# A nanobody against the UPF0102 protein DU000_09750

Small alanine side chains offer little to grip, and polar groups are costly to bury unless they find a hydrogen-bonding partner. This site on DU000_09750, a UPF0102 protein from Pseudomonadota, poses both problems: an alanine-rich helix lies beside strands with larger hydrophobic residues and loops with exposed polar groups. All structures and binding effects described here are computed, not measured.

Target sequence: MPAEHLTRGAAAEAAARAHLETHGLRWVASNVRYRHGELDLIMQQHDTLVFVEVRYRQSARYGGAIASVTPAKQARVRAAAAAYLQAQSAYQSMPCRFDVVAITGNDIEWLTGAF

Starting nanobody (VHH): QVQLQESGGGLVQAGGSLRLSCAASGSIADVDFLTWYRQAPGKQREWVATMLSGGKTYYASSVEGRFTLSRDNAKNTVYLQMNSLKPEDTAVYYCNLLKDGKSYWGQGTQVTVSS

Co-folded model of the target and the binder:
């Protein structure tokens, strides 16, 4: 059987990546894991490094998509992003941003600067 | 619970076409994602295409415009039409369904594209 880490979110993350690429973002990395957190998708838009949290089955309402990324999850994502920047000298001085991509049924909703 | 069986792979010359099928033992009408992955020898498994529950499709940039994902709910079957095949498309192709939070995988079907 294929590796377990690809079972739940892999299709959603791939669709989110493809969606963002159609909007001109360049893929940097996926599924970057640290002890205290994980980064689903890392993209670059112009001179900004964009850390993307991908959500599936959440409400299409803005409050629903943002609320589903809890403060604890946001803290873990920020910690993972800091670790990534520390390890990647090419990106250390680059502005960064945290986005959410929410997939509900047939729609993809991209919330820039969501946290 | 849901069994998946891929078929339709084989040996084909570059420029040729194949249609892969993925037959499910149960209904696919209500699945969350329908996805194809592929894995070439010595490489990590690569996302190919995903259909959302509402029918919207996304493709990896390497196959965009050449591959078409579709389904027949009456036959509980997912299809991947592969046109203009290249040697780089050589891989084992895997069907995946995400249903009710669970991921289901087929055994894979070999596609070999000769120059």
């Amino acid at each position: 059987m294929p590796a377990e880490h690809l079972t739940r979110g892999a299709a959603a993350e791939a669709a989110a990546r493809a969606h963002l690429e159609t909007h001109g973002l360049r893929w940097v990395a996926s599924n970057v894991r640290y002890r205290h957190g994980e980064l689903d998708l890392i993209m670059q838009q112009h001179d900004t490094l964009v850390f993307v949290e991908v959500r599936y089955r959440q409400s299409a309402r803005y409050g629903g998509a943002i609320a589903s990324v809890t403060p604890a999850k946001q803290a873990r994502v920020r910690a993972a992003a800091a670790a990534y920047l520390q390890a990647q000298s090419a990106y250390q001085s680059m502005p960064c941003r945290f986005d959410v991509v929410a997939i509900t049924g047939n729609d993809i909703e991209w919330l820039t600067g969501a946290f | 619970q849901v069994q998946l069986q891929e078929s339709g792979g084989g040996l084909v010359q570059a420029g040729g076409s194949l249609r892969l099928s993925c037959a499910a033992s149960g209904s696919i009408a209500d699945v969350d994602f329908l996805t194809w992955y592929r894995q070439a020898p010595g490489k990590q498994r690569e996302w190919v295409a995903t259909m959302l529950s509402g029918g919207k499709t996304y493709y990896a940039s390497s196959v965009e415009g050449r591959f078409t994902l579709s389904r027949d709910n009456a036959k509980n079957t997912v299809y991947l039409q592969m046109n203009s095949l290249k040697p780089e498309d050589t891989a084992v192709y895997y069907c995946n369904l995400l249903k009710d939070g669970k991921s289901y995988w087929g055994q894979g079907t070999q596609v070999t594209v000769s120059s």

Residues are numbered sequentially along each chain, without an antibody numbering scheme. Each design is made from the reference, the leading sequence at that point, and compared with it.

In the starting model, the binder's CDR1 meets the target's Tyr56 and helical alanines. CDR2 lies along the target's Asn106 loop and reaches the helix, which framework residues also touch.

## Around the target's Tyr56 and Gln58

The first design combines Asp32Trp, Gly54Asp and Leu98Ile, and comes out far behind in the prediction. In the reference, the binder's Asp32 lies against the target's Tyr56 and hydrogen-bonds to it, while binder positions 54 and 98 make only glancing contact. The variant cannot be placed reliably on the target. Trading a small carboxylate for a bulky indole is a plausible cause, though the replacements cannot be separated.

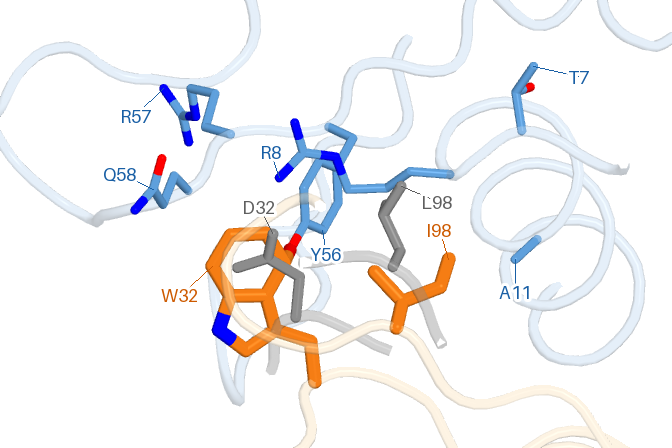
Asp32Trp and Leu98Ile near the target's Arg8, Tyr56 and Gln58, with old side chains in gray, new ones in orange and target residues in blue. Each close-up shows one of several predicted models, with close polar atoms joined by dashes; a bond that most other predictions lack is treated as absent in the text.

Asp30Asn, Ser53Tyr and Tyr58Met together are predicted to be beneficial. The binder's Asn30 gains a backbone hydrogen bond with the target's Gln58. Where serine only grazed the target's Gly105, Tyr53 rests against both Gly105 and Gln58, plausibly because a broad ring can cover that surface. Met58 keeps the old tyrosine's contacts with the target's Ala15, Ala18, His19 and Ile108.

Nearby, the binder's Asp32 adds a hydrogen bond to the target's Gln58, Gly54 adds a backbone bond with the target's Asn106, and Leu52 shifts from the target's Ile103 to Ile108. The three replacements share the credit and enter the reference.

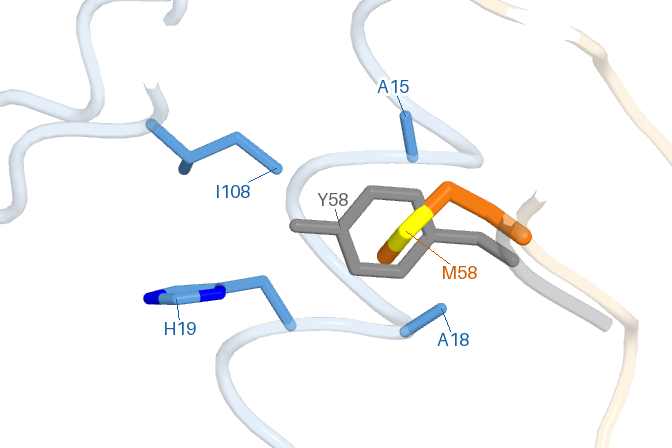
Tyr58Met with the target's Ala15, Ala18, His19 and Ile108.

For Asp32Ile with Ser103Met, the predicted effect is strongly negative, and no dependable complex emerges. Isoleucine cannot make the side-chain hydrogen bonds that the binder's Asp32 forms with the target's Tyr56 and Gln58. The binder's Ser103 only brushes the target's Leu6 in this reference, so suspicion falls mainly on the lost aspartate.

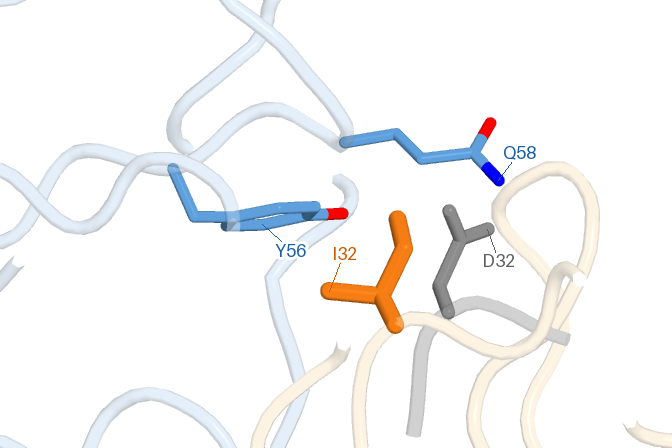
Asp32Ile beside the target's Tyr56 and Gln58.

## CDR2 and Phe33, between the target's loop and helix

Tyr53Asn with Gly55Leu is predicted to be highly deleterious, leaving the binding mode uncertain. Asparagine gives up the ring that covers the target's Gln58 and Gly105. The binder's Gly55 forms a backbone hydrogen bond with the target's Asn106, and since glycine can adopt backbone angles that strain other residues, leucine may distort this turn.

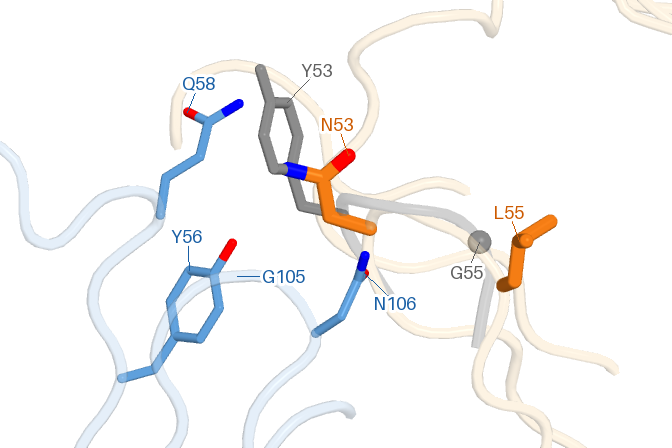
Tyr53Asn and Gly55Leu near the target's Gln58, Gly105 and Asn106.

A design carrying Leu52Phe and Leu98Val falls far behind in the prediction and has no trustworthy placement. In the reference, the binder's Leu52 fits against the target's Asn106 and Ile108, and Leu98 against the target's Arg8. A rigid phenyl ring may be too large for the first space, while valine shortens the reach into the second.

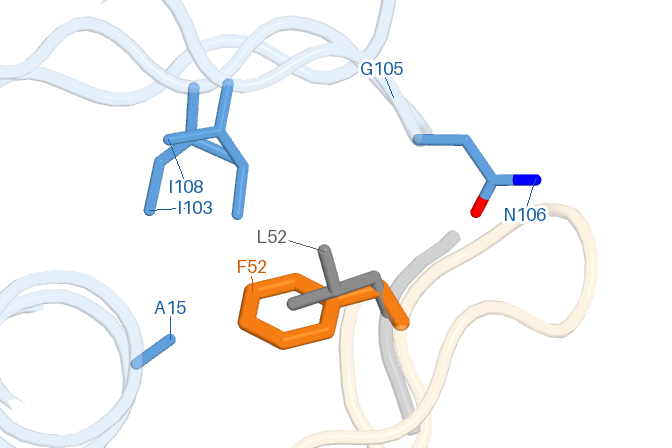
Leu52Phe, overlaid on the earlier design's pose, with the target's Ile103, Asn106 and Ile108.

Combining Leu52Met, Tyr53His and Gly55Leu is predicted to be very harmful. The model no longer settles on a complex. Methionine stays hydrophobic and histidine stays aromatic, but both reshape the surface presented to the target's Gln58, Gly105, Asn106 and Ile108. The binder also loses Gly55 again, which may be enough by itself.

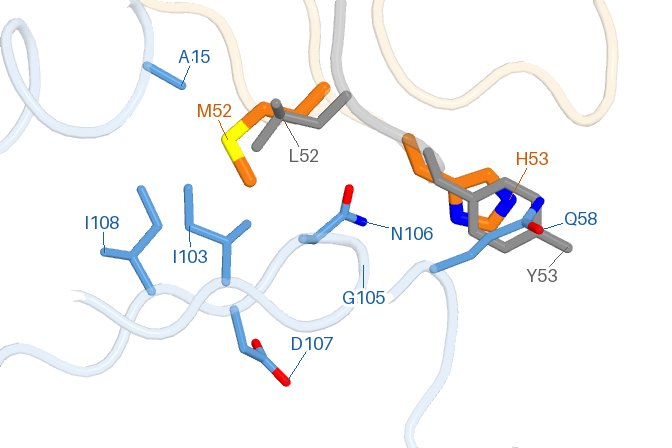
Leu52Met and Tyr53His near the target's Gln58, Gly105, Asn106 and Ile108.

Phe33Tyr with Gly55Arg has a large negative predicted effect, with no reliable docking. The binder's Phe33 normally sits against the target's Ala11, Ala12 and Tyr56, a largely nonpolar patch where an added hydroxyl may lack a partner. Arginine also puts a long side chain on the turn that bonds to the target's Asn106.

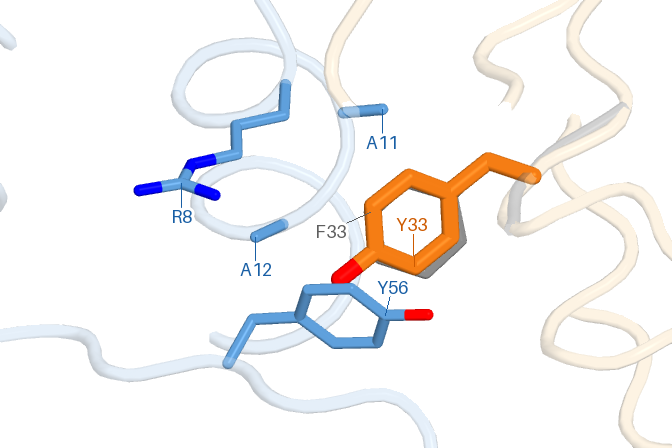
Phe33Tyr, overlaid on the earlier design's pose, with the target's Ala11, Ala12 and Tyr56.

The prediction puts Phe33Asn, Tyr53Phe and Gly55Ala far behind as well, and the pose is unresolved. Asparagine removes the ring from the target's alanine patch, phenylalanine drops the hydroxyl of the binder's Tyr53, and alanine adds a methyl group to the turn. Every design that replaces the binder's Gly55 has fared badly, although always with other changes present.

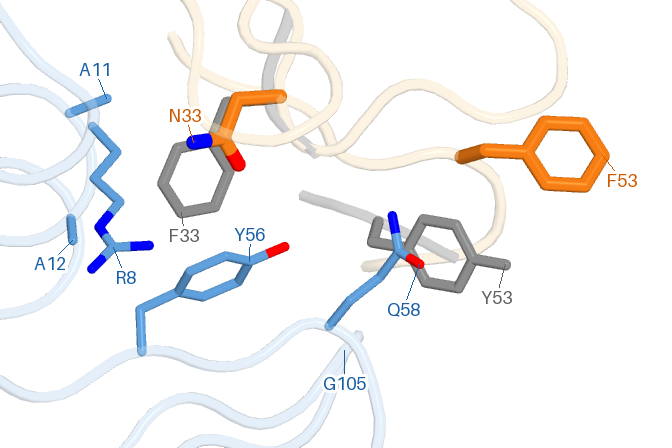
Phe33Asn and Tyr53Phe, overlaid on the earlier design's pose, with the target's Ala11, Ala12, Tyr56, Gln58 and Gly105.

Leu52Thr paired with Lys56Tyr is predicted to be strongly deleterious. Threonine offers less hydrophobic surface to the target's Ile108. The binder's Lys56 both leans on the target's Asn106 and forms a backbone bond with it, an arrangement that a stiff ring might disturb. Without a credible model of the complex, either explanation remains open.

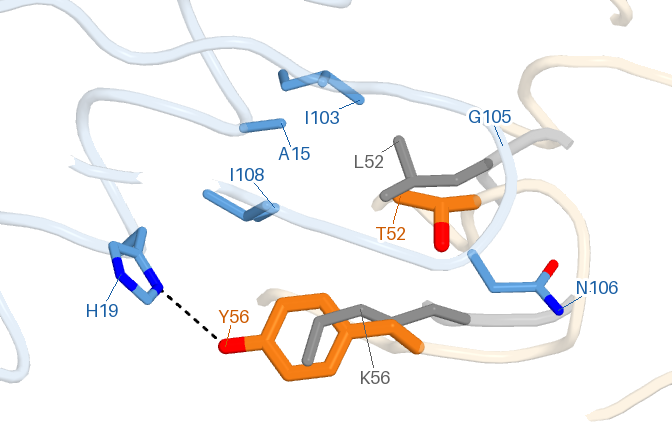
Lys56Tyr and Leu52Thr near the target's Asn106 and Ile108.

## The edges of CDR2 and binder position 98

Thr57Ile with Leu98Val is predicted to be neutral, and the reference stays. Binder position 57 makes no lasting contact before or after. Val98 only skims the target's Thr7 and Arg8, so leucine's firmer contact with Arg8 appears to matter little. This points to Leu52Phe as the likelier problem in the earlier design that shared Leu98Val.

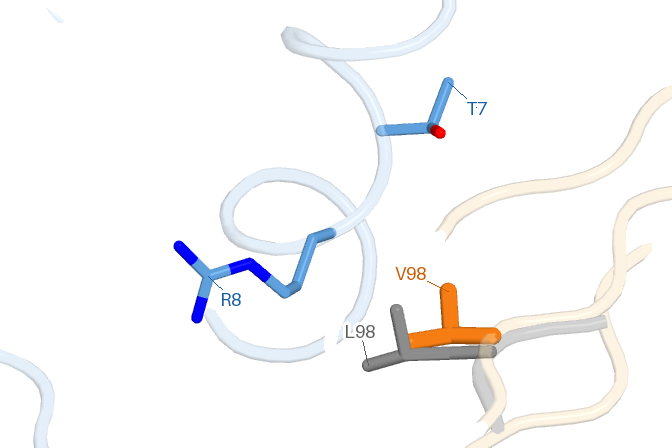
Leu98Val beside the target's Thr7 and Arg8.

With Gly54Leu and Thr57Val, the design comes out ahead in the prediction. The binder's Leu54 keeps the backbone bond with the target's Asn106 and adds side-chain contact with Gly105 and Asn106, although the binder's Leu52 loses contact with the target's Ile108. Val57 stays off the interface, so the extra coverage of the loop is the likelier source of the gain. Both replacements are carried forward.

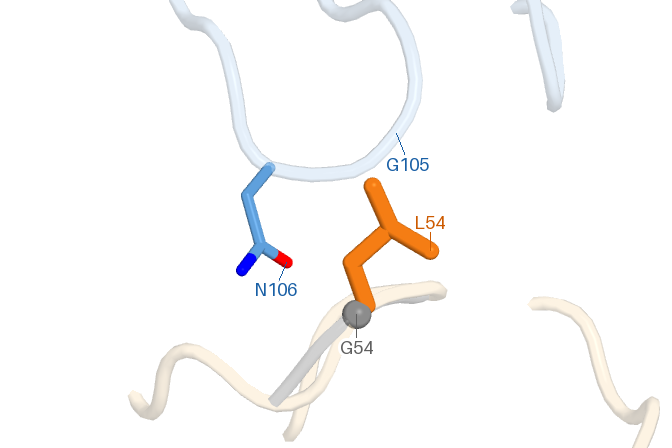
Gly54Leu against the target's Gly105 and Asn106.

The predicted effect of Tyr59Asp with Leu98Glu is strongly positive. Binder position 59 only grazes the target's Ala18 as either residue. Glu98, however, exchanges leucine's contact with the target's Arg8 for hydrogen bonds to the backbone of the target's Gly9 and Ala11. These lie near the start of a helix, where free backbone NH groups and the helix dipole generally suit a carboxylate.

That pairing probably outweighs the loss of close packing between the binder's Asp32 and the target's Gln58, though Asp59 may also contribute. This design becomes the reference.

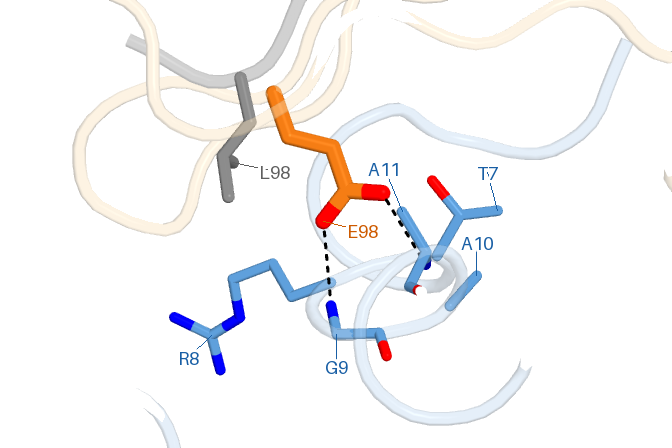
Leu98Glu beside the target's Thr7, Arg8, Gly9, Ala10 and Ala11.

## The target's helix and neighboring side chains

Tyr53Ser with Met58Thr is predicted to be harmful. The binder's Ser53 makes only light contact where the ring covered the target's Gln58 and Gly105. Thr58 touches the target's Ala15 but loses methionine's contacts with His19 and Ile108. The bond from the binder's Asp32 to the target's Gln58 also disappears. Both new side chains seem too short to fill their spaces.

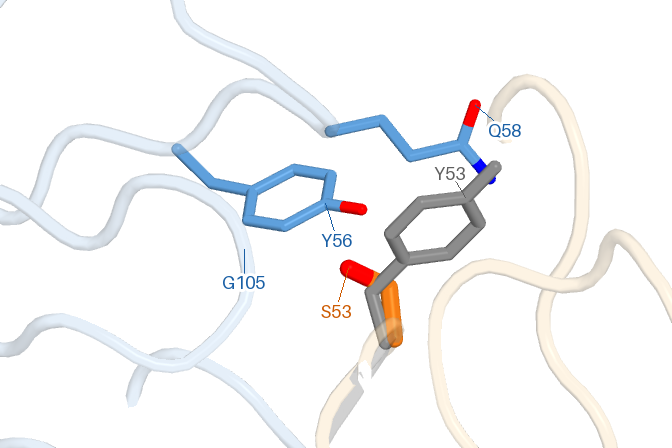
Tyr53Ser near the target's Tyr56, Gln58 and Gly105.

Phe33Tyr, Gly101Ser and Tyr104Trp together land far behind in the prediction. The binder's Tyr33 retains the contacts with the target's Ala11, Ala12 and Tyr56. Ser101 loses glycine's backbone bond with the target's Arg8, and Trp104 loses a faint contact with the target's Glu4.

Elsewhere, the binder's Tyr53 leaves the target's Gly105, while Asn30 gains a backbone bond with the target's Gln58 and Glu98 gains contact with the target's Ala11. These shifts do not clearly explain so large a drop, and a poorly accommodated hydroxyl at binder position 33 may add to it.

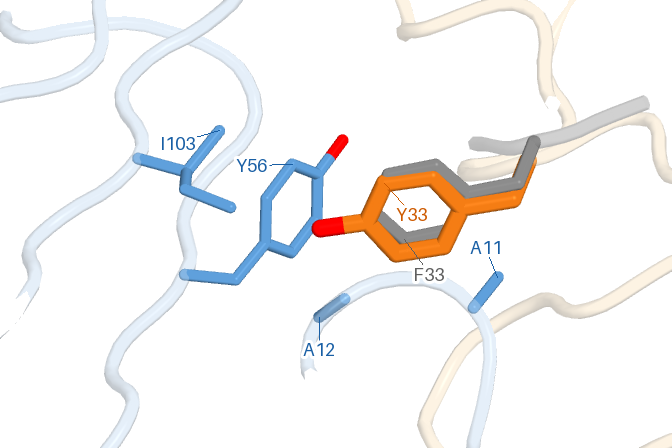
Phe33Tyr with the target's Ala11, Ala12, Tyr56 and Ile103.

A design with Phe33Tyr, Gly101Ala and Ser103Arg is predicted to be highly deleterious and cannot be positioned with confidence. Besides adding that hydroxyl again, it alters both the binder's Gly101, which bonds to the target's Arg8, and Ser103, which in this reference bonds to the target's Thr7. Larger residues may crowd this close approach of CDR3.

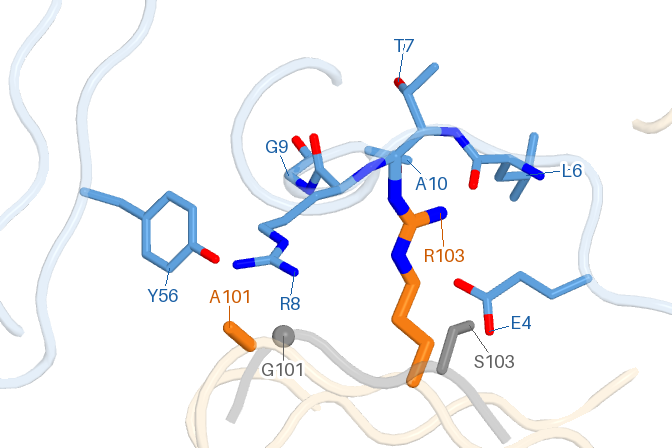
Ser103Arg and Gly101Ala near the target's Thr7, Arg8 and Gly9.

For Glu98Leu, Gly101Ser and Ser103Asn, the predicted effect is negative. All three binder positions lose their hydrogen bonds to the target stretch from Thr7 to Ala11 and keep only slight contact. The framework's Tyr37 and Arg45 gain contact with the target's Leu6, and Arg45 also with its Ala3, but this apparently does not compensate. The drop is smaller than in either preceding design, consistent with an added cost from Phe33Tyr.

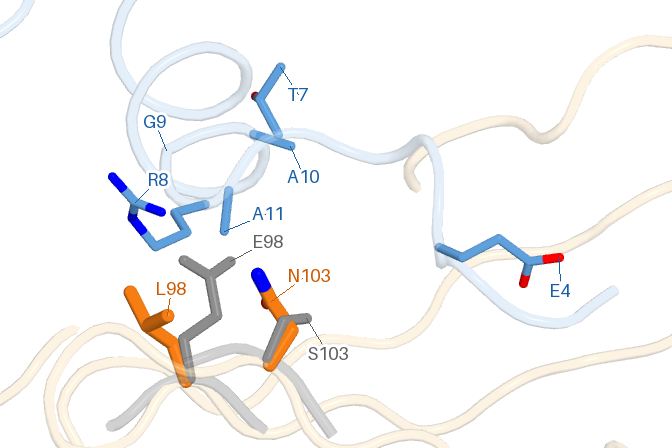
Glu98Leu and Ser103Asn beside the target's Thr7, Arg8, Gly9 and Ala11.

## The Asn106 loop and the rim of CDR3

Lys56His with Tyr104Thr comes out behind in the prediction. The binder's His56 preserves both the backbone bond and the side-chain contact with the target's Asn106, and Thr104 loses only a marginal contact with the target's Glu4. The contacts give no clear reason for the decline.

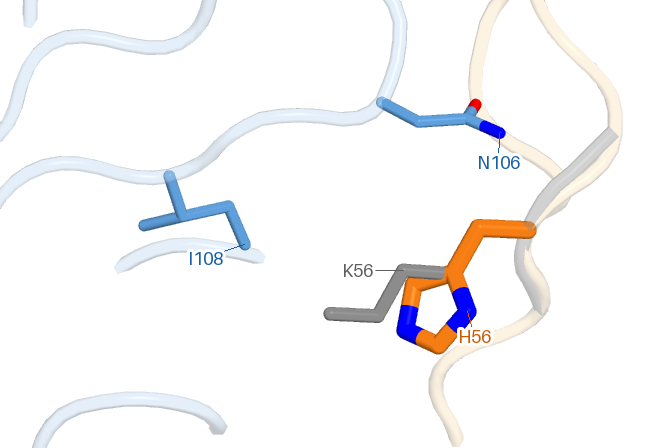
Lys56His near the target's Asn106 and Ile108.

Leu54Gly with Ser103Glu is predicted to be deleterious. The binder's Gly54 merely brushes the target's Gly105 and Asn106, without leucine's packing or the backbone bond. Glu103 loses serine's bond to the target's Thr7 and finds no stable substitute. Either loss could account for the result.

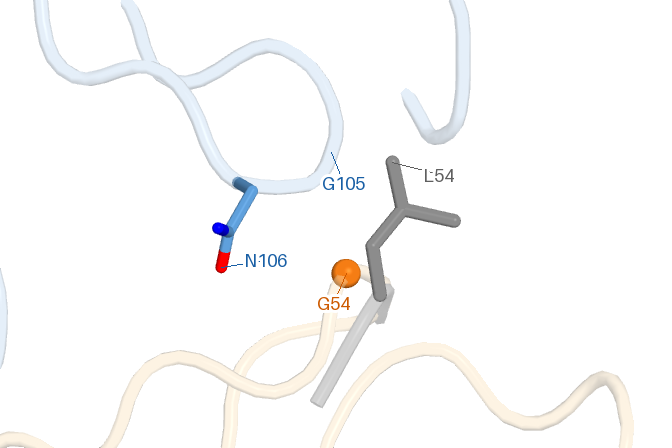
Leu54Gly beside the target's Gly105 and Asn106.

Tyr53Leu with Leu54Gly also has a negative predicted effect. The binder's Leu53 still covers the target's Gln58 and Gly105, and Asp32 gains packing against that glutamine. Gly54 keeps its backbone bond with the target's Asn106, but the side-chain contacts from binder positions 54 and 56 to this loop vanish. Both reversions to glycine fit the inference that leucine's bulk is useful here.

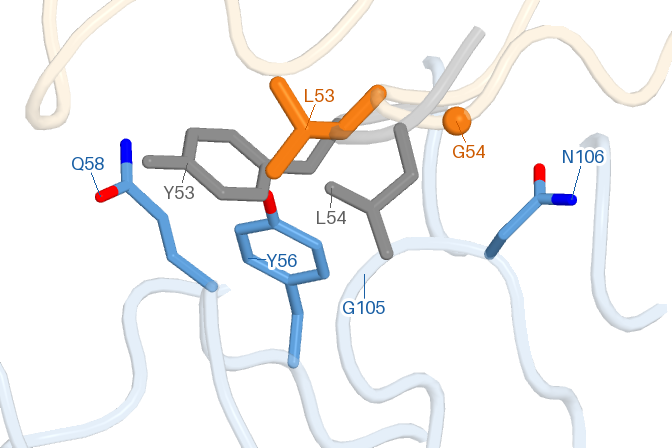
Tyr53Leu and Leu54Gly near the target's Gln58, Gly105 and Asn106.

## What the predictions favor

The best design overall carries Asp30Asn, Ser53Tyr, Gly54Leu, Thr57Val, Tyr58Met, Tyr59Asp and Leu98Glu. It is far ahead of the start in the prediction, with a confidently modelled interface.

Final sequence: QVQLQESGGGLVQAGGSLRLSCAASGSIANVDFLTWYRQAPGKQREWVATMLYLGKVMDASSVEGRFTLSRDNAKNTVYLQMNSLKPEDTAVYYCNLEKDGKSYWGQGTQVTVSS

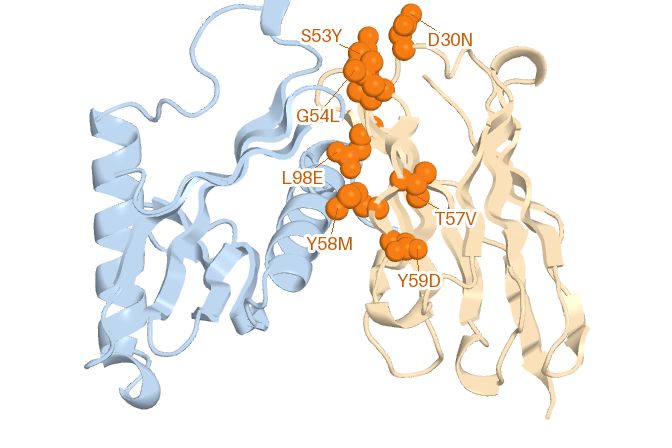
The whole final complex, with the target in pale blue, the binder in pale orange and side chains that differ from the start as orange spheres.

Because replacements were made in groups, preferences at single positions are inferences. At the start of the target's helix, the predictions favor hydrogen bonding: a carboxylate at binder position 98 for the backbone of Gly9 and Ala11, glycine at 101 for Arg8, and serine at 103 for Thr7.

In CDR1, they favor Asp32 bonding to the target's Tyr56 and Gln58, and the plain ring of Phe33 over the target's Ala11 and Ala12. The framework's Trp47 covers the target's Ala14 and Ala18, while Arg45 and Trp105 meet its Pro2.

In CDR2, they favor close coverage of the target's Gly105 and Asn106 by Leu52, Tyr53 and Leu54, with backbone bonds to that asparagine from binder positions 54 to 56. Lysine is preferred at 56, and a long side chain such as methionine at 58 reaches the target's His19 and Ile108.

The predictions argue against replacing the binder's Leu52, Gly55 or Gly101, putting hydrophobic residues at 32, adding polar groups at 33, and shrinking the side chains at 53, 54 or 58.